Side-chain swaps in a minibinder against a Pseudanabaenaceae M23 peptidase domain protein

The target is a peptidase M23 domain-containing protein from Pseudanabaenaceae, and the sequence used here may cover just one domain. The site is made of strands and their neighbouring loops, where hydrophobic and aromatic side chains lie among several arginines.

Target sequence: MKIHLRFRLAVFVISLSYTCVAHVSAQVCPKEYYHPNLGNEHEEYPLTQRVASVRSDRTLNLAWAIPAEFTAIEPFIGKEYQLAQHEGIDFIHSNPLVNQVLVRSVADGTVMYVRHDCPQSNSFEPNSLHRDCGGDWGNHIVIRHPNGLFTRYAHLYPDSIQVKVGQRIPRGQVLGYMGNSGRSDTRHLHFELGVAIKINPCAPAQSFHYVYNPATYLQWDNTQ

The binder is a helical minibinder of 64 residues, which starts as: VEKLLKKLKKMTIEELEDMMEAILEDIDALGNSKEDKEEKEELEEILFLTFDEQVRKWNEEEAQ

Here is the predicted structure of the unmutated complex.
């Protein structure tokens, strides 16, 4: 009788702890479908996708600020959306001695996708842990903006993401820290600007259906 | 164009998503003939009109 009471109390405590873990209910997915994905989750759209084929200029008139201490090191390569093309801009912090580089949303929006369980081996050498994690993007976030554009913030540092799917966020919201997770050779931010037709937060991440050169729409934040 | 826009305005966000997915499947089924390229351009025009209406509906919902 005493042993059964202690077992029931332990089950109750475990249930309460499980309830606290389930409070990470920022997940919109059934728990039985949620799996840490350590393989390649990237699904490519057909090669007919176009980089700059957007008819509505009004959906592109967002002015965004990039911190002055960020330096672009790899430009957008925008002729075709293919595996050999660079779909965004890579940024580094101009001072490599800064340990925690904040990554912020460039505009108001709604968080549409979060990947947060990708490891990294180090910060300033090629990542040797699960380079295909998160569809090569590593830990990353996708945000939908009121103009219909989407942004992706990739290679984030493990366990640094501070937002959840469905969260409405203002411009400048801290998303996490710049990292080296996924297919990354040094600490940097891979930033994409594009259009997605459908985002399933419970499925592997997908490429944007159309991408834009972010340099056309971004501004340096001179007031930081 | 105006008849299409009237139809789109009556559709739900989910119906607009389904329509855009169907348009993409049609685009992917086309080849590279001149006629196919012209049809792709027409389908892409419809796709972007459909997307613009979806954005309008998203903003309406988020303003509530």
């Amino acid at each position: 009788m005493k042993i059964h009471l202690r077992f029931r109390l332990a089950v109750f405590v475990i249930s309460l702890s499980y309830t606290c873990v389930a409070h990470v209910s920022a997940q919109v997915c059934p728990k039985e479908y949620y799996h840490p994905n350590l393989g390649n989750e990237h699904e490519e759209y057909p090669l007919t996708q176009r980089v700059a084929s957007v008819r509505s200029d009004r959906t592109l008139n967002l002015a965004w600020a990039i911190p002055a201490e960020f330096t672009a090191i790899e430009p957008f390569i925008g002729k075709e959306y293919q595996l050999a093309q660079h779909e965004g801009i890579d940024f580094i912090h101009s001072n490599p001695l800064v340990n925690q580089v904040l990554v912020r949303s460039v505009a108001d929006g709604t968080v549409m996708y979060v990947r947060h369980d990708c490891p990294q081996s180090n910060s300033f050498e090629p990542n040797s842990l699960h380079r295909d994690c998160g569809g090569d993007w590593g830990n990353h976030i996708v945000i939908r903006h009121p103009n219909g554009l989407f942004t992706r913030y990739a290679h984030l540092y493990p366990d640094s993401i501070q937002v959840k799917v469905g969260q409405r966020i203002p411009r400048g919201q801290v998303l996490g820290y710049m990292g080296n997770s996924g297919r990354s050779d040094t600490r940097h931010l891979h930033f994409e600007l594009g259009v997605a037709i459908k985002i399933n937060p419970c499925a592997p991440a997908q490429s944007f259906h159309y991408v834009y050169n972010p340099a056309t729409y971004l501004q340096w934040d001179n007031t930081q | 164009v105006e008849k299409l826009l009237k139809k789109l305005k009556k559709m739900t966000i989910e119906e607009l998503e389904d329509m855009m997915e169907a348009i993409l499947e049609d685009i992917d089924a086309l080849g590279n003939s001149k006629e196919d390229k012209e049809e792709k351009e027409e389908l892409e025009e419809i796709l972007f009109l459909t997307f613009d209406e979806q954005v309008r509906k998203w903003n309406e919902e988020e303003a509530q």

All structures and outcomes here are computed, and none has been confirmed by experiment.

In the starting model, the binder meets the target with its second and third helices. Helix 2 sets M20 and L24 against target I197. Helix 3 runs from E44, paired with target R50, through F48, F51 and W58 to E62, paired with target R144. Each candidate is built on the best design so far, the incumbent, and compared with it.

1. The first candidate swaps L to W at position 24, F to V at position 48 and W to D at position 58, and computed binding goes down. In the incumbent, L24 rests on target I197 and H209, F48 on target V54, R55 and Y210, and W58 on target R144 and F150. The candidate cannot be placed reliably, so its contacts are unknown. Disturbing several packing sites at once is a plausible cause, but no single swap can be blamed.

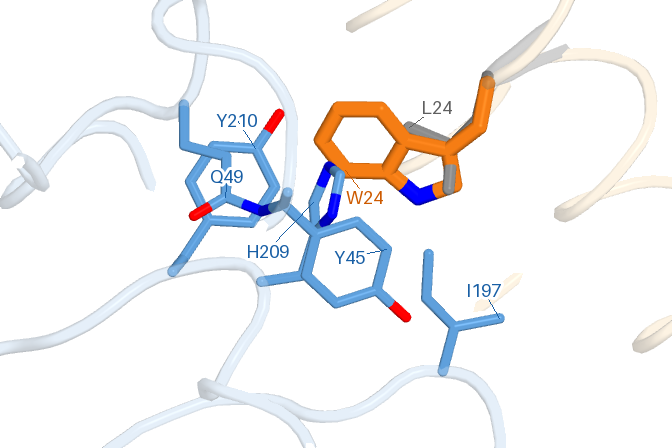
L to W at position 24, overlaid on the earlier pose near target I197, H209 and Y210, with the old side chain gray, the new one orange and target residues blue. Each close-up shows one of several predicted models, with close polar atoms joined by dashes; the description keeps to bonds found in a majority of the models.

2. With W to Y at position 58 alone, the binder is predicted to bind more weakly. Tryptophan, near the end of helix 3, lies against target R144 and F150, while the tyrosine version has no trustworthy placement. Tyrosine is also aromatic, so the larger face of tryptophan may be what suits this spot.

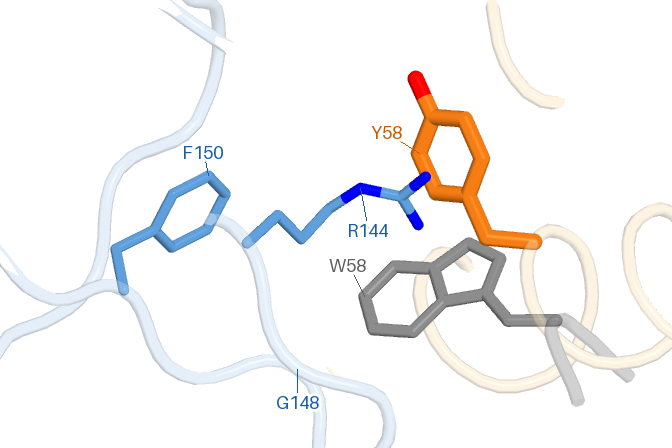
W to Y at position 58, with target R144, G148 and F150.

3. Next come L to Q at position 24, W to A at position 58 and E to D at position 61, which together lower computed binding. The model is unsure where this candidate sits. Glutamine puts a polar group where leucine meets target I197 and H209, and alanine removes the ring that covers target R144 and F150. Binder E61 only grazes target R168, making it a less likely culprit, though the effects are not separated.

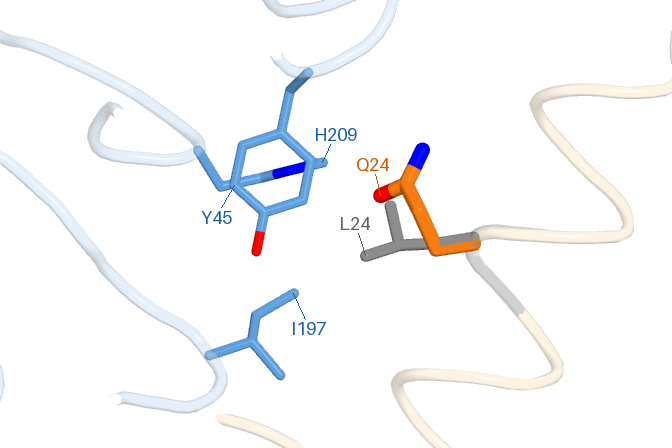
L to Q at position 24, overlaid on the earlier pose, with target Y45, I197 and H209.

4. Swapping E to M at position 45 sends computed binding down. This helix 3 glutamate has no lasting contact with the target, and the methionine version yields no dependable complex, so the contacts do not explain the loss. The starting design is still the incumbent.

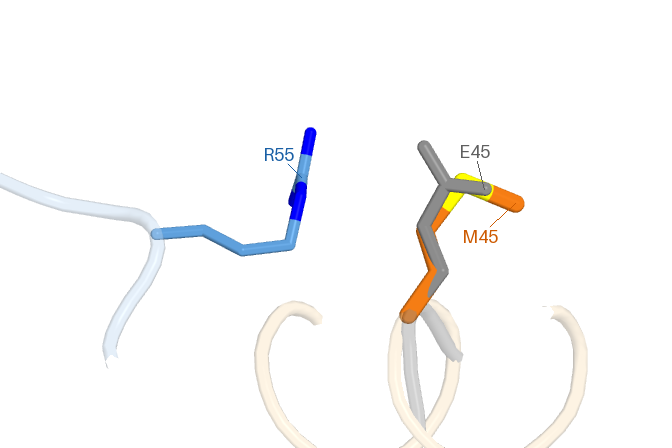
E to M at position 45, overlaid on the earlier pose, with target R55.

5. This candidate combines E to A at position 41, L to F at position 47 and W to Q at position 58, and it is predicted to bind far more tightly. In the middle of helix 3, L47 only brushes target Y210, whereas F47 lies against target V195, I197 and Y210. Position 41 makes no consistent contact before or after, and Q58 hardly reaches target R144. The binder also shifts, bringing E17 onto target I197 and K198 and E21 onto target I197, while E62 loses its hydrogen bond to target T110 and its packing on target R168. A larger ring filling a hydrophobic patch is the likeliest explanation, but that swap is not tested alone. All three carry forward.

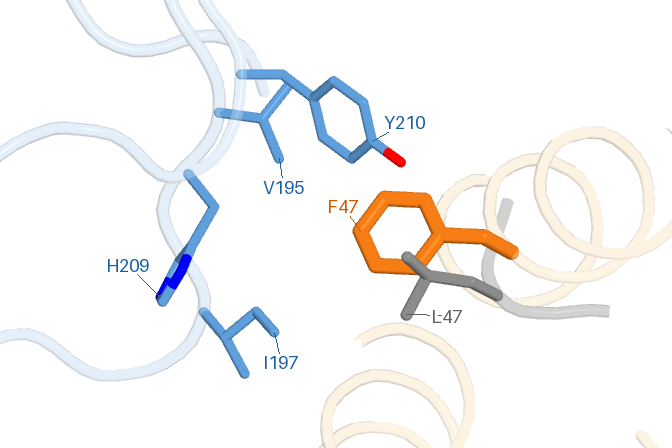
L to F at position 47, with target V195, I197, H209 and Y210.

6. Computed binding goes up with Q to W at position 58, which restores the starting residue. Tryptophan packs against target R144 where glutamine only skims it, and binder L24 gains contact with target I197. A broad aromatic face is a good partner for arginine, which probably explains the preference. It also suggests that the previous candidate wins in spite of its glutamine. The new incumbent has A41, F47 and W58.

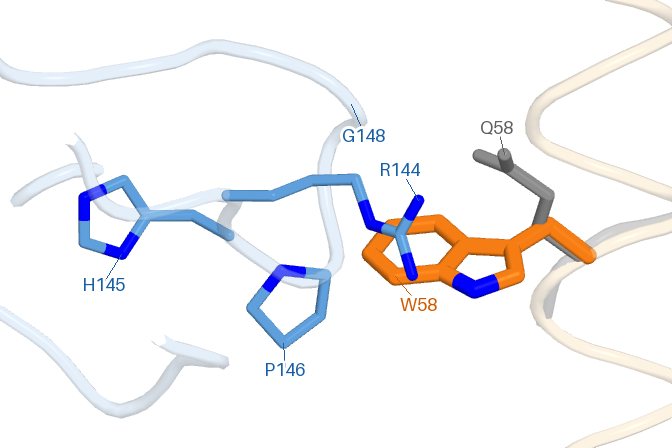
Q to W at position 58, with the old binder overlaid on the new pose beside target R144, H145, P146 and G148.

7. The swaps E to W at position 17, E to K at position 25 and E to D at position 44 give weaker predicted binding. In the incumbent, E44 forms a salt bridge with target R55 and both hydrogen bonds to and packs against target Y210. In the candidate's shifted pose, D44 only leans on target Y81. On helix 2, W17 keeps contact with target K198 and adds I197, but E21 loses both, and position 25 stays out of contact. Aspartate may be too short to reach glutamate's partners, although the other swaps could share the blame.

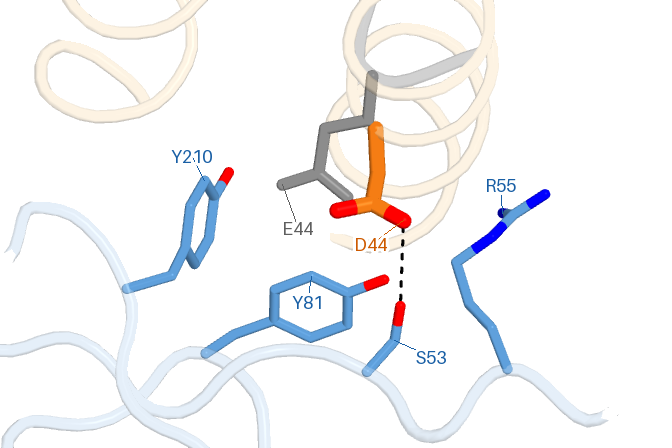
E to D at position 44, with target S53, R55, Y81 and Y210.

8. With L to V at position 24, E to Q at position 42 and W to Q at position 58, computed binding falls. The binder moves, and the smaller V24 keeps target I197 and H209 but no longer reaches Y210. Binder Q58 again scarcely meets target R144, and position 42 has no stable contact either way. Candidate 6 already shows a cost for glutamine at 58, so valine's share is uncertain.

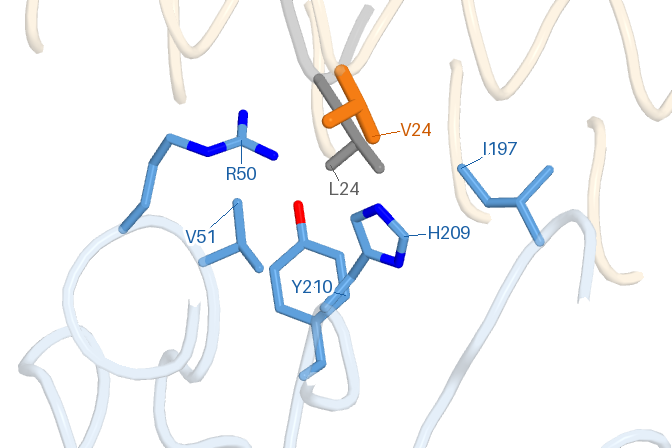
L to V at position 24, with target R50, I197, H209 and Y210.

9. A lone swap of E to V at position 44 is predicted to make binding far weaker. Valine finds no steady partner, so the salt bridge to target R55 and the hydrogen bond and packing with target Y210 disappear. As the binder shifts, E21 comes off target I197, L24 off target Y210 and F47 off target V195. The long, polar glutamate appears to help hold both helices in place.

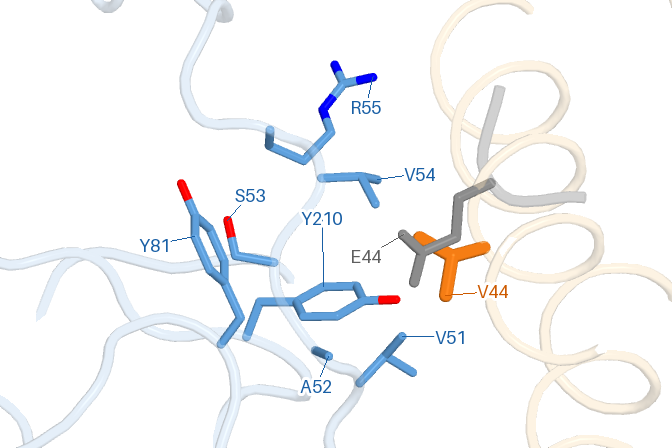
E to V at position 44, with target S53, R55, Y81 and Y210.

10. For F to S at position 47, computed binding drops sharply. The incumbent's ring sits on target V195 and Y210, and the serine version cannot be positioned with confidence. A small polar side chain presumably leaves that hydrophobic surface uncovered. This supports a major role for F47, without directly comparing it with the original leucine.

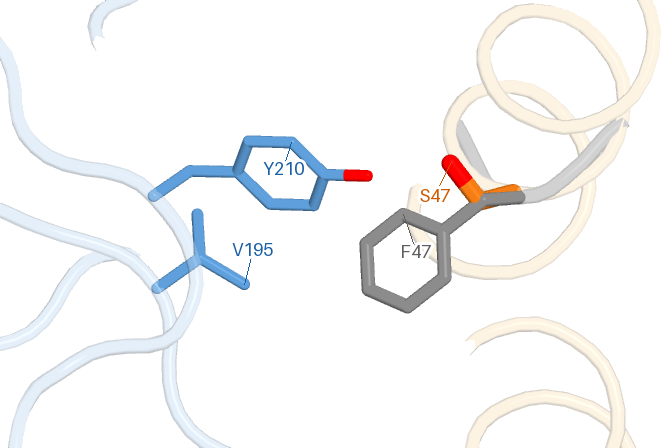
F to S at position 47, overlaid on the earlier pose, with target V195 and Y210.

11. The candidate with F to E at position 48 is predicted to bind more weakly. Phenylalanine lies against target R55, R58 and Y210, and its backbone hydrogen bonds to R58. Glutamate only just reaches those arginines, despite its complementary charge. In the altered pose, binder D26 gains a salt bridge to target R8, but E44 and F47 both lose hold of target Y210. Charge seems a poor substitute for the ring's packing.

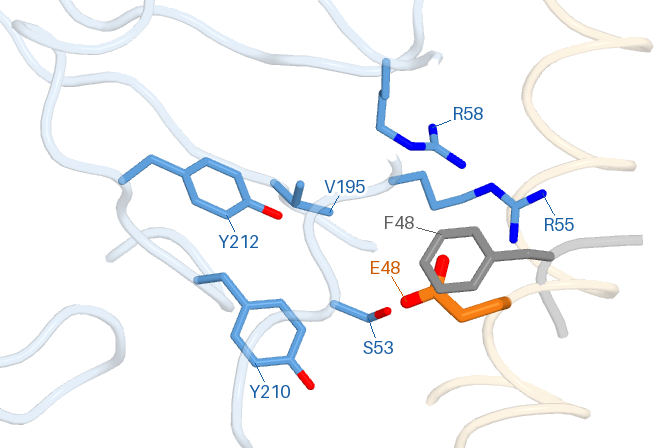
F to E at position 48, with target R55, R58, V195 and Y210.

12. Swapping E to Y at position 17 brings computed binding down. Glutamate touches target K198, while tyrosine touches both I197 and K198, and binder Q54 gains a hydrogen bond to target R144 as the pose changes. These contacts do not account for the loss, a reminder that added contacts need not mean a better design.

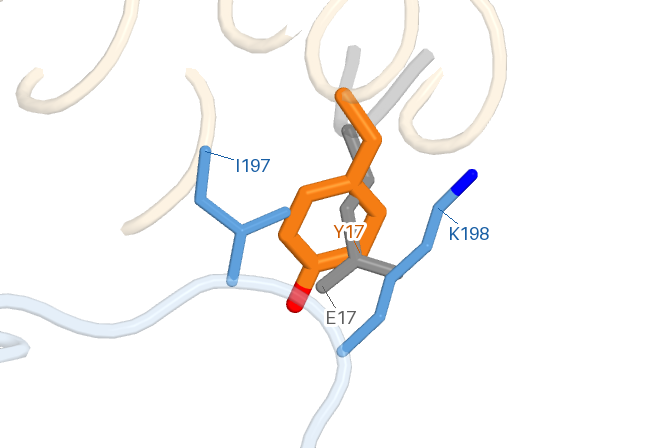
E to Y at position 17, with target I197 and K198.

13. With F to I at position 48, the binder is predicted to bind far more weakly. Isoleucine keeps none of the ring's contacts with target R55, R58 and Y210. The binder shifts, with L24 leaving target I197 and E44 losing its hydrogen bond and packing with target Y210. Since an acidic and a branched hydrophobic replacement both do worse, the position probably needs the reach and flat shape of a ring.

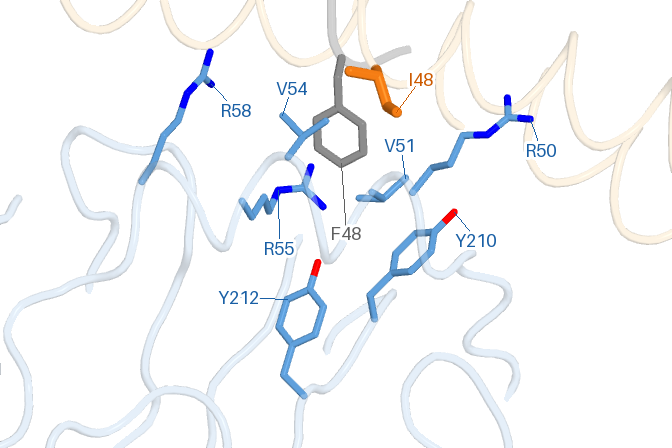
F to I at position 48, with target V54, R55, R58 and Y210.

14. After E to R at position 25, computed binding is essentially unchanged. Neither side chain engages the target consistently, which may be why reversing the charge is tolerated. The pose moves and binder F48 loses its packing on target R58, at no clear cost. The incumbent stays, with E25.

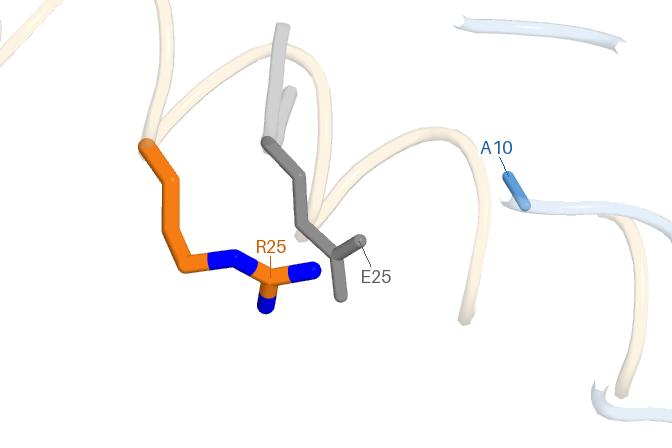
E to R at position 25, with target A10.

15. Swapping F to Y at position 51 raises computed binding. Tyrosine keeps phenylalanine's packing on target G148 and V195, adds target R58, and hydrogen bonds to the target backbone at G148 and A196. Elsewhere, L24 gains target R50, F48 gains target A52, and Q54 hydrogen bonds to the backbone of target I197. In exchange, D18 loses a salt bridge to target K198, and E21 leaves target I197 and K198. The likely benefit is a hydroxyl that satisfies backbone groups while the ring keeps its seat. This swap is kept.

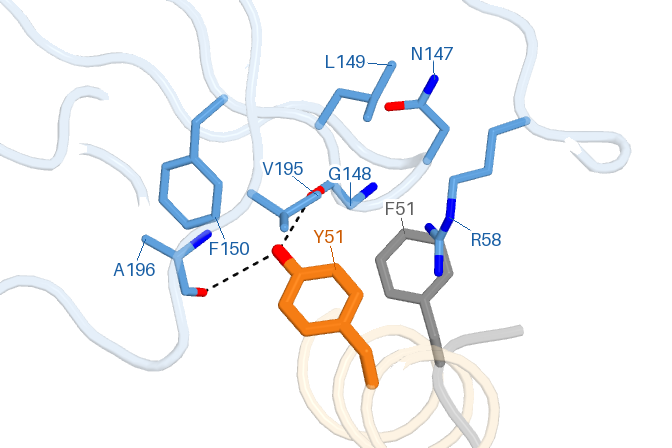
F to Y at position 51, with target R58, G148, V195 and A196.

Candidate 15 is the best design overall and is predicted to bind far more tightly than the start, with a confidently modelled interface. Its net swaps are E to A at position 41, L to F at position 47 and F to Y at position 51.

Final sequence: VEKLLKKLKKMTIEELEDMMEAILEDIDALGNSKEDKEEKAELEEIFFLTYDEQVRKWNEEEAQ

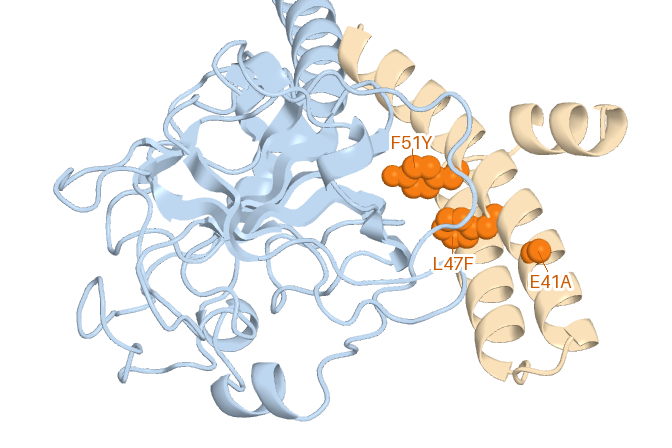
The whole final complex, with the target pale blue, the binder pale orange and the side chains that differ from the start as orange spheres.

The predictions favor a binder that presents a row of aromatic side chains along helix 3. Phenylalanine at 47 covers target I197 and Y210 in the final model, and phenylalanine at 48 lies against target A52, R58, V195 and Y210. Position 51 does best with tyrosine, which combines packing with hydrogen bonds to the target backbone, and position 58 with tryptophan against target R144 and F150.

Beside that row, the predictions favor glutamate at 44, which ends up hydrogen bonded to target S53 and Y210. Leucine at 24 and alanine at 41, the latter against target Y81, are reasonable to keep, though neither position is varied alone. Binder D28, D52 and E62 pair with target R50, R58 and R144 respectively, but their contributions are untested.

The swaps to avoid most, going by computed binding, are a small polar residue at 47 and a branched aliphatic one at 44 or 48. Glutamate at 48, smaller side chains at 58, tyrosine at 17 and methionine at 45 are also disfavored, while position 25 tolerates a change to arginine without benefiting from it.